Target, a DUF4304 domain-containing protein: MQTNSMLELARETRKKIRGVFRERVDTIAGYDFVDEPNHQMFKLNFAAYNYSWVQFNYENDFFEIYVFFNSDEGLLLSKENSRYSEISDWDSYLKEIMTKIESHIPEKYLKAKGWR

Starting antibody Fv, with heavy (H:) and light (L:) chains each numbered sequentially: VH: QVQLLESGGKLVKPGGSLRLSCAASGFLFKLHSFIWIRQAPGKGLEWISYISDFRDSTIYADSLMGRFTISRDNAKNSLYLQMNSLRTEDTAVYYCAREGVVPIDDLFASTVIGHWGQGTLVTVSS VL: DIVMTQSPLSLPVTPGEPASISCRSSQSLKFSGVGNYLEWYLQKPGQSPQLLIYLASNRFSGVPDRFSGSGSGTDFTLKISRVEAEDAGVYYCMQPLSTRRTFGGGTKVEIK

Predicted starting complex, target first:
Amino acid sequence: MQTNSMLELARETRKKIRGVFRERVDTIAGYDFVDEPNHQMFKLNFAAYNYSWVQFNYENDFFEIYVFFNSDEGLLLSKENSRYSEISDWDSYLKEIMTKIESHIPEKYLKAKGWR
Amino acid sequence: QVQLLESGGKLVKPGGSLRLSCAASGFLFKLHSFIWIRQAPGKGLEWISYISDFRDSTIYADSLMGRFTISRDNAKNSLYLQMNSLRTEDTAVYYCAREGVVPIDDLFASTVIGHWGQGTLVTVSS
Amino acid sequence: DIVMTQSPLSLPVTPGEPASISCRSSQSLKFSGVGNYLEWYLQKPGQSPQLLIYLASNRFSGVPDRFSGSGSGTDFTLKISRVEAEDAGVYYCMQPLSTRRTFGGGTKVEIK
């Protein structure tokens, strides 16, 4: 039976993100699913605060989280070579990520949208 | 304005080697997976290799028998295909392509071959 | 590898008439919870291929509604309801279910 464990892991990761970001995120789209013995991958893409585009990349237990400022520029929010399996408390980790994302949003916008 | 431009195709003798390049612009190169696809004259399309964006995982068509190596240089926004032990049946136009994303619903998006280069011709002949 | 078989190899067509192209895969392209991983590409003379249809039945942005895809599992069809001169070229089906993507052999649509 062929199953895609990356689809299930992406769903779990989506739940973790939504649990922390709540109303700050709407759609979390999953894509680039690969589930082969030596290549396991997925991506999640979402808008945070209706302002910042965020991409969560997973590959072979490594993950990274990028925020985009435009089509050509992004900022890595995670540490290099972070391992998915080594994060013991995703809630705390993602709250730190959310704080970093928020710090790149103009305070005036945050107040106008009611995030502050 | 996504742009992909292949270069390096030329006439090579059987048993020789050749390196193809694909210069990319107009997007965040490091966040995209790339593929090489070839087309022999008058023939159909053949996927030949893939490289992932995050960890540079590579996959090759079995027909290549380990003779080709895909690589990328994120600092130069460039994709490469090193071709060794070339055979006459490797004669083809070689395309680089970037995978793109199209939404399906609130949960999923599909990955498609959304942007193709113009191709570069490799001719293997004695 | 997943083998993709197209028919016919050549399809001469009169402008304004319908065209139909078949594609069969060696194994099911259905992925539970997502759909059927089958794409259609058109390569016009002298051009690089362009995407027409993804997930068996969804038109890519800018593709005219005279193009439609259907099918499930192993059997798929691309239909052009009223062929126009600019539709000439070679049509390829392709499966992205596997990272090792494979194309059909192509169907050449010629305008008579």

All structures and binding changes here are computed predictions, unconfirmed by measurement.

## Mutant 1

What happens when H:leucine 31 and H:leucine 107 both change to phenylalanine?

Prediction: Binding is predicted to strengthen greatly, making this the current lead. In CDR-H3, H:Phe107 keeps leucine's contact with target Arg14 and backbone hydrogen bond to Gly30, adding packing against Ala10, Arg11, Gly30, Phe33 and Leu44. In CDR-H1, H:Phe31 still meets target Tyr66 and Phe68. The larger rings may bury more surface, but neither can be credited alone.

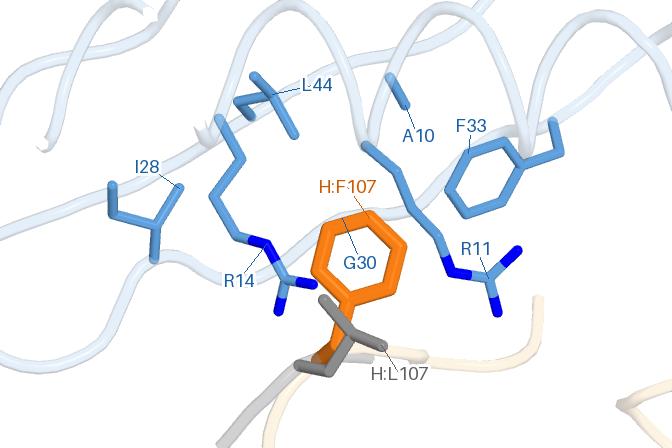
H:leucine 107 (gray) to phenylalanine (orange), with target residues including Arg11, Arg14 and Phe33 in blue. Throughout, dashed lines are the polar contacts of just the one model drawn; the text goes by what most predictions agree on, which may be fewer bonds.

## Mutant 2

What follows from H:phenylalanine 31 to aspartate with H:phenylalanine 107 to tyrosine?

Prediction: Predicted affinity is far lower, and no reliable binding pose emerges. Aspartate puts a charge where a ring met target Tyr66 and Phe68, while tyrosine adds a hydroxyl to a well-packed site. Either could be responsible.

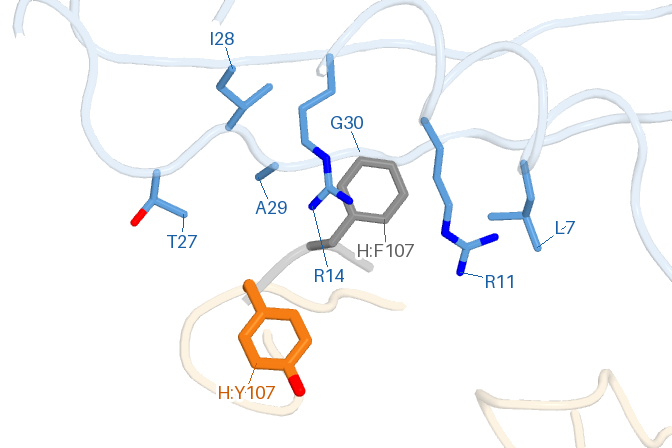
H:phenylalanine 107 to tyrosine, overlaid on the current lead's pose near target Arg11, Arg14 and Gly30.

## Mutant 3

How does H:serine 52 to asparagine affect binding?

Prediction: The mutation is predicted to weaken binding. This CDR-H2 residue trades its hydrogen bond to target Glu59 for one to Lys43, and H:Arg55 loses its backbone bond to Glu59. New bonds form nearby but apparently do not compensate.

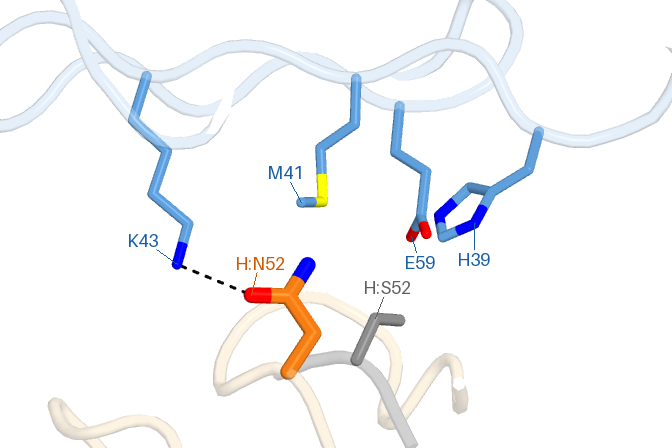
H:serine 52 to asparagine, near target Lys43 and Glu59.

## Mutant 4

What does H:phenylalanine 54 to lysine do?

Prediction: The mutant is predicted to bind much more weakly and cannot be placed with confidence. The ring lay against target Asn57, Tyr58, Glu59, Phe62, Phe63 and Glu64, a broad surface that a flexible, charged chain probably covers poorly.

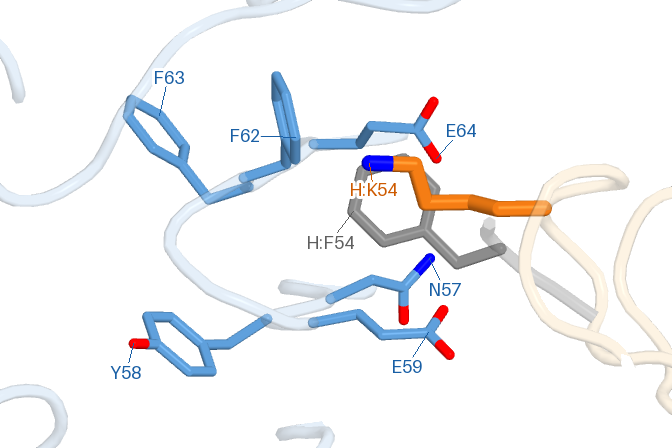
H:phenylalanine 54 to lysine, near target Asn57, Phe62 and Glu64.

## Mutant 5

How does H:phenylalanine 31 to tyrosine compare with the current lead?

Prediction: Predicted affinity is lower. The ring keeps target Tyr66 but loses Phe68, suggesting that accommodating the hydroxyl shifts it on this aromatic patch.

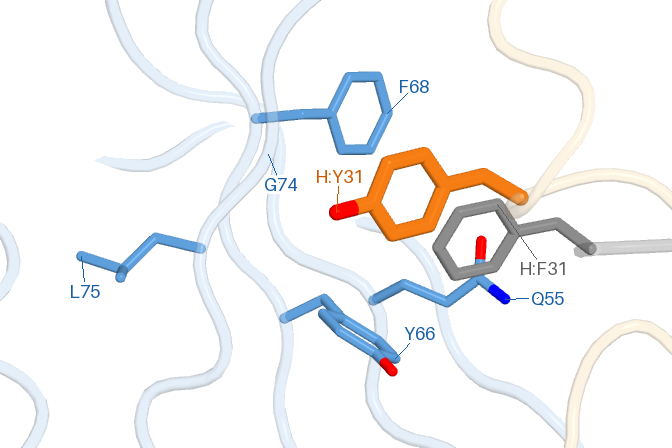
H:phenylalanine 31 to tyrosine, beside target Tyr66 and Phe68.

## Mutant 6

What is the effect of H:alanine 109 to tryptophan?

Prediction: This mutant is predicted to bind more tightly and becomes the current lead. The backbone hydrogen bond to target Gly30 remains, and the indole adds packing against Ala29 and Tyr31. It probably covers surface that alanine's methyl group could not reach.

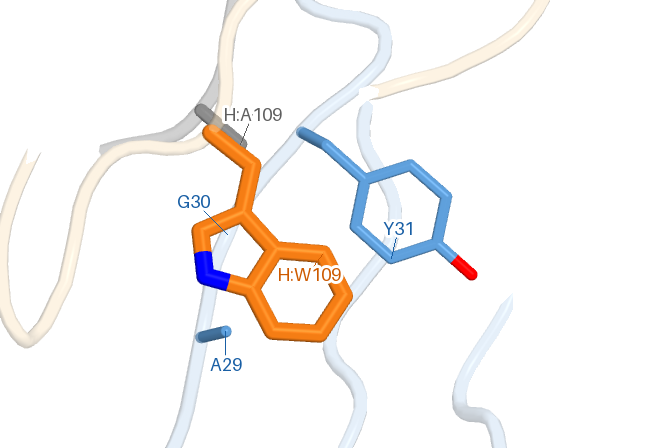
H:alanine 109 to tryptophan, beside target Ala29, Gly30 and Tyr31.

## Mutant 7

What comes of H:aspartate 106 to serine with H:phenylalanine 107 to glutamine?

Prediction: Predicted affinity is about the same, so the current lead stays. H:Gln107 loses the ring's packing but keeps the backbone bond to target Gly30 and adds one to Arg14. H:Ser106 rests against target Thr27, which aspartate only grazed, and H:Lys30 gains a salt bridge to target Glu64. These gains may offset the loss.

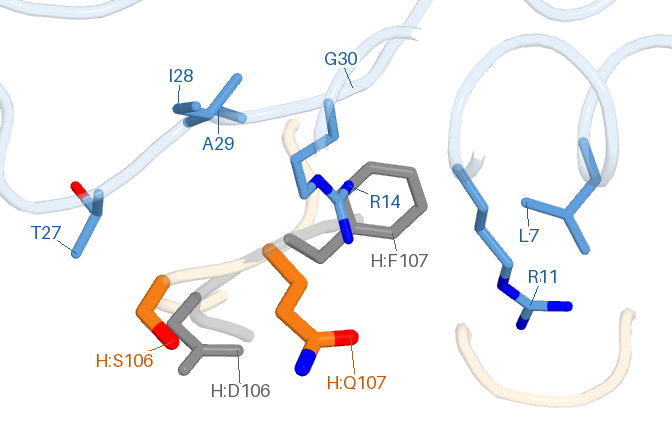
H:aspartate 106 to serine and H:phenylalanine 107 to glutamine, near target Arg14, Thr27 and Gly30.

## Mutant 8

What about H:lysine 30 to aspartate with H:aspartate 106 to glycine?

Prediction: Together they are predicted to weaken binding sharply, leaving no dependable pose. H:Lys30 lay against target Tyr66, and an aspartate there might be repelled by nearby Glu64. H:Asp106 made little contact, but glycine could loosen its loop. The effects cannot be separated.

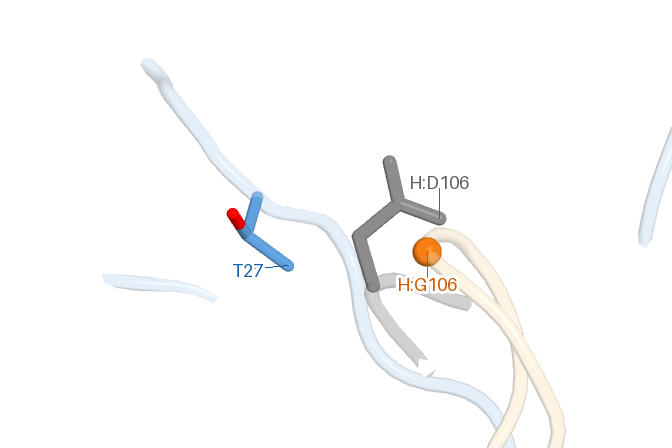
H:aspartate 106 to glycine, near target Thr27.

## Mutant 9

How does binding respond to H:tryptophan 109 to glutamate with L:serine 32 to glycine?

Prediction: Predicted affinity is much lower. H:Glu109 retains the backbone bond to target Gly30 but gives up Ala29 and Tyr31, and H:Phe107 loses some packing. This fits a preference for a ring at H:109, although L:Gly32 also loses serine's contact with target Met1.

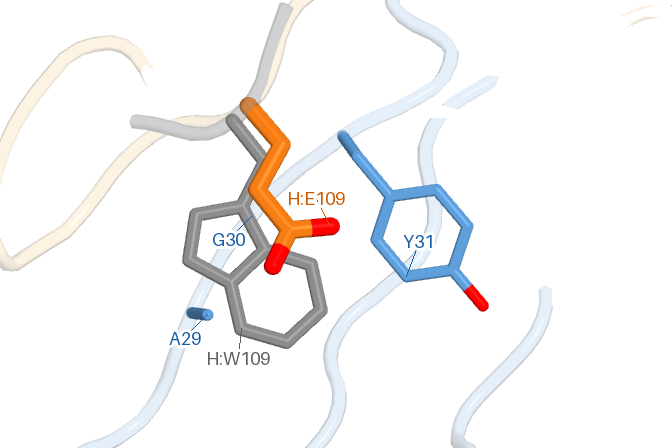
H:tryptophan 109 to glutamate, beside target Ala29, Gly30 and Tyr31.

## Mutant 10

What results from H:leucine 28 to phenylalanine with H:aspartate 106 to leucine?

Prediction: The mutant is predicted to bind more weakly. H:Phe28 meets target Phe68 and Asp72, just as leucine did. H:Leu106 settles against target Thr27, but neighboring H:Phe107 loses packing with target Leu7, Arg11 and Gly30. Added bulk may disturb the fit, though which mutation matters is unclear.

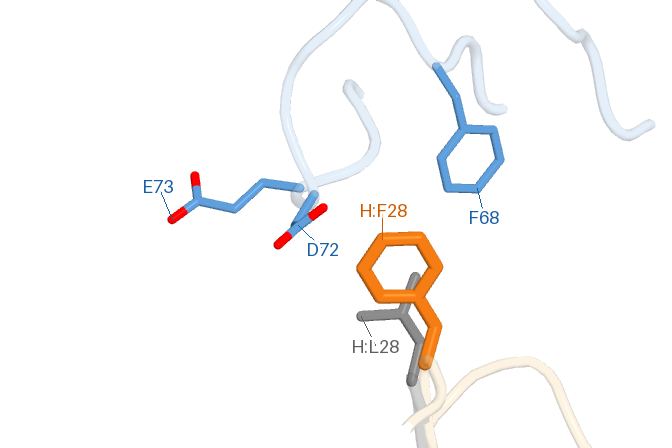
H:leucine 28 to phenylalanine, near target Phe68, Asp72 and Glu73.

## Mutant 11

How does H:phenylalanine 29 to leucine with H:aspartate 53 to serine fare?

Prediction: Predicted binding is essentially unchanged, and neither mutation is kept. Position H:29 has no stable target contact either way. H:Ser53 replaces the salt bridge to target Lys43 with a hydrogen bond and removes a negative charge near Glu59, so lost attraction and relieved repulsion may balance.

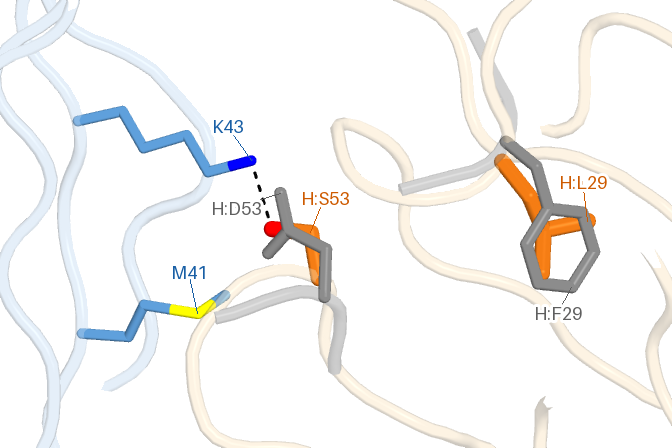
H:phenylalanine 29 to leucine and H:aspartate 53 to serine, with target Met41 and Lys43.

## Mutant 12

What happens with H:phenylalanine 108 to tyrosine?

Prediction: Predicted affinity holds roughly level, and phenylalanine stays. Both rings lie against target Phe33, so the hydroxyl appears tolerated without offering an advantage.

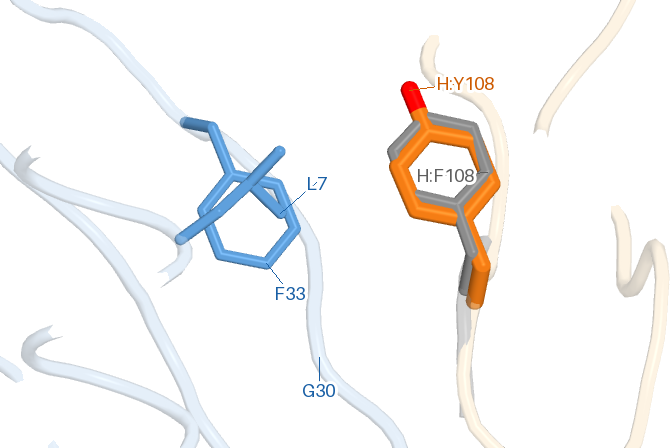
H:phenylalanine 108 to tyrosine, near target Leu7, Gly30 and Phe33.

## Mutant 13

What does H:aspartate 53 to leucine do to binding?

Prediction: It is predicted to weaken binding greatly, and no convincing pose is found. Aspartate and serine could each bond with target Lys43. Leucine's side chain cannot, and may crowd that charged group without giving it a polar partner.

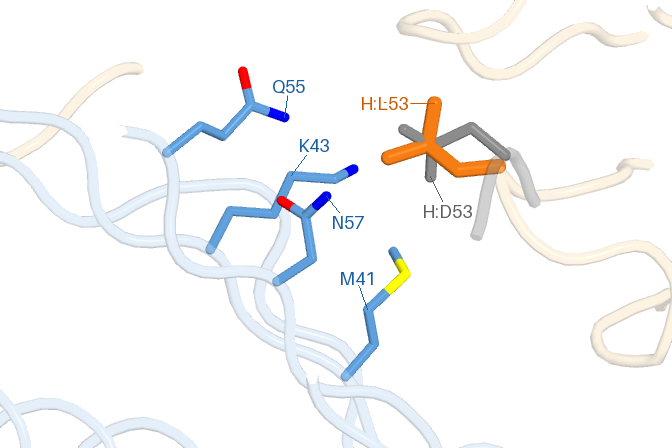
H:aspartate 53 to leucine, overlaid on the current lead's pose near target Lys43, Gln55 and Asn57.

## Mutant 14

What follows from H:aspartate 106 to proline with H:phenylalanine 107 to leucine?

Prediction: The mutant is predicted to bind about as tightly as the current lead, which is retained. H:Pro106 contacts target Thr27, while H:Leu107 loses the ring's packing but makes backbone bonds to target Arg14 and Gly30. As in mutant 7, the ring seems dispensable when H:106 changes too.

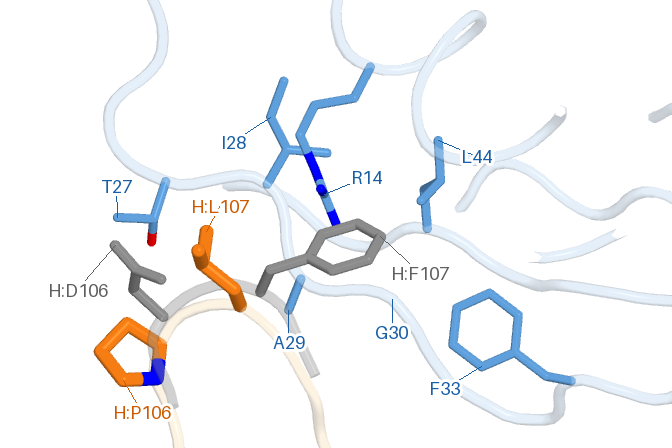
H:aspartate 106 to proline and H:phenylalanine 107 to leucine, near target Arg14, Thr27 and Gly30.

## Mutant 15

What is the effect of H:serine 52 to arginine with H:phenylalanine 108 to serine?

Prediction: Predicted affinity falls steeply, and the pose becomes uncertain. Arginine may be too large where serine bonded to target Glu59, and brings positive charge near Lys43. H:Ser108 also lacks the ring that met target Phe33, so either mutation could contribute.

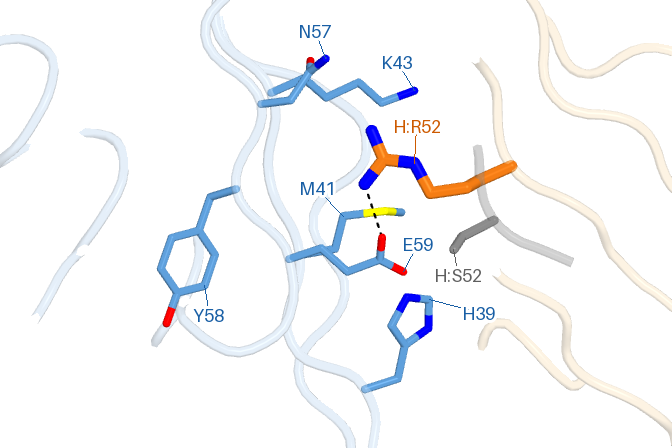
H:serine 52 to arginine, near target His39, Lys43 and Glu59.

## Mutant 16

How does H:valine 101 to lysine fare?

Prediction: Little change in binding is predicted, so valine remains. Both residues touch target Tyr31, with lysine's hydrocarbon stem perhaps standing in for valine. No salt bridge to nearby target Asp32 appears.

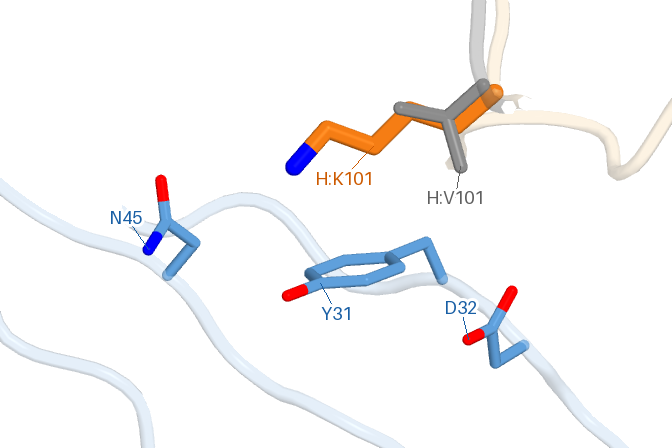
H:valine 101 to lysine, near target Tyr31, Asp32 and Asn45.

## Mutant 17

What comes of H:serine 57 to isoleucine?

Prediction: The mutation is predicted to strengthen binding and joins the current lead. Isoleucine keeps the contact with target His39 and replaces a hydrogen bond to Glu59 with packing against it. Nonpolar coverage may be worth more here because H:Ser52 and H:Arg55 still bond to that glutamate.

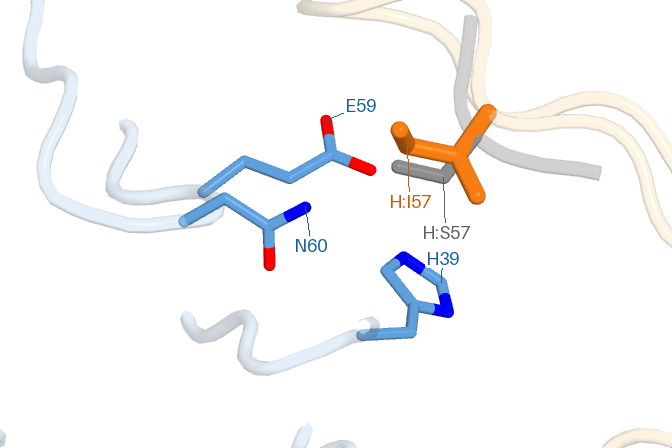
H:serine 57 to isoleucine, near target His39, Glu59 and Asn60.

## What the predictions favor

The best design overall is mutant 17, which carries H:Phe31, H:Ile57, H:Phe107 and H:Trp109 and is predicted to bind far more tightly than the starting antibody.

Its sequence: VH: QVQLLESGGKLVKPGGSLRLSCAASGFLFKFHSFIWIRQAPGKGLEWISYISDFRDITIYADSLMGRFTISRDNAKNSLYLQMNSLRTEDTAVYYCAREGVVPIDDFFWSTVIGHWGQGTLVTVSS VL: DIVMTQSPLSLPVTPGEPASISCRSSQSLKFSGVGNYLEWYLQKPGQSPQLLIYLASNRFSGVPDRFSGSGSGTDFTLKISRVEAEDAGVYYCMQPLSTRRTFGGGTKVEIK

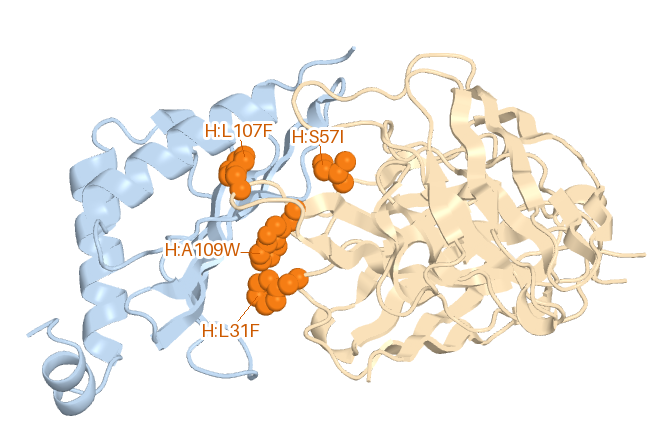
The final complex, with the target pale blue, the binder pale orange and the mutated side chains as orange spheres.

The predictions favor an interface carried mainly by the heavy chain. In CDR-H3, the backbones of H:107 and H:109 bond to target Gly30, and tryptophan at H:109 covers target Ala29 and Tyr31. Either phenylalanine or tyrosine suits H:108. Phenylalanine packs broadly at H:107, although glutamine or leucine does about as well alongside a change at H:106.

Elsewhere they favor phenylalanine at H:31 against target Tyr66 and Phe68, and at H:54 against the surface around target Phe62. Near target Lys43 and Glu59, they favor a small serine at H:52, a polar side chain at H:53 and a nonpolar isoleucine at H:57.

They argue against tyrosine at H:31, larger residues at H:52 and leucine at H:53. Charged replacements for the rings at H:31, H:54 and H:109 also look best avoided, though only H:54 was given a charge in isolation.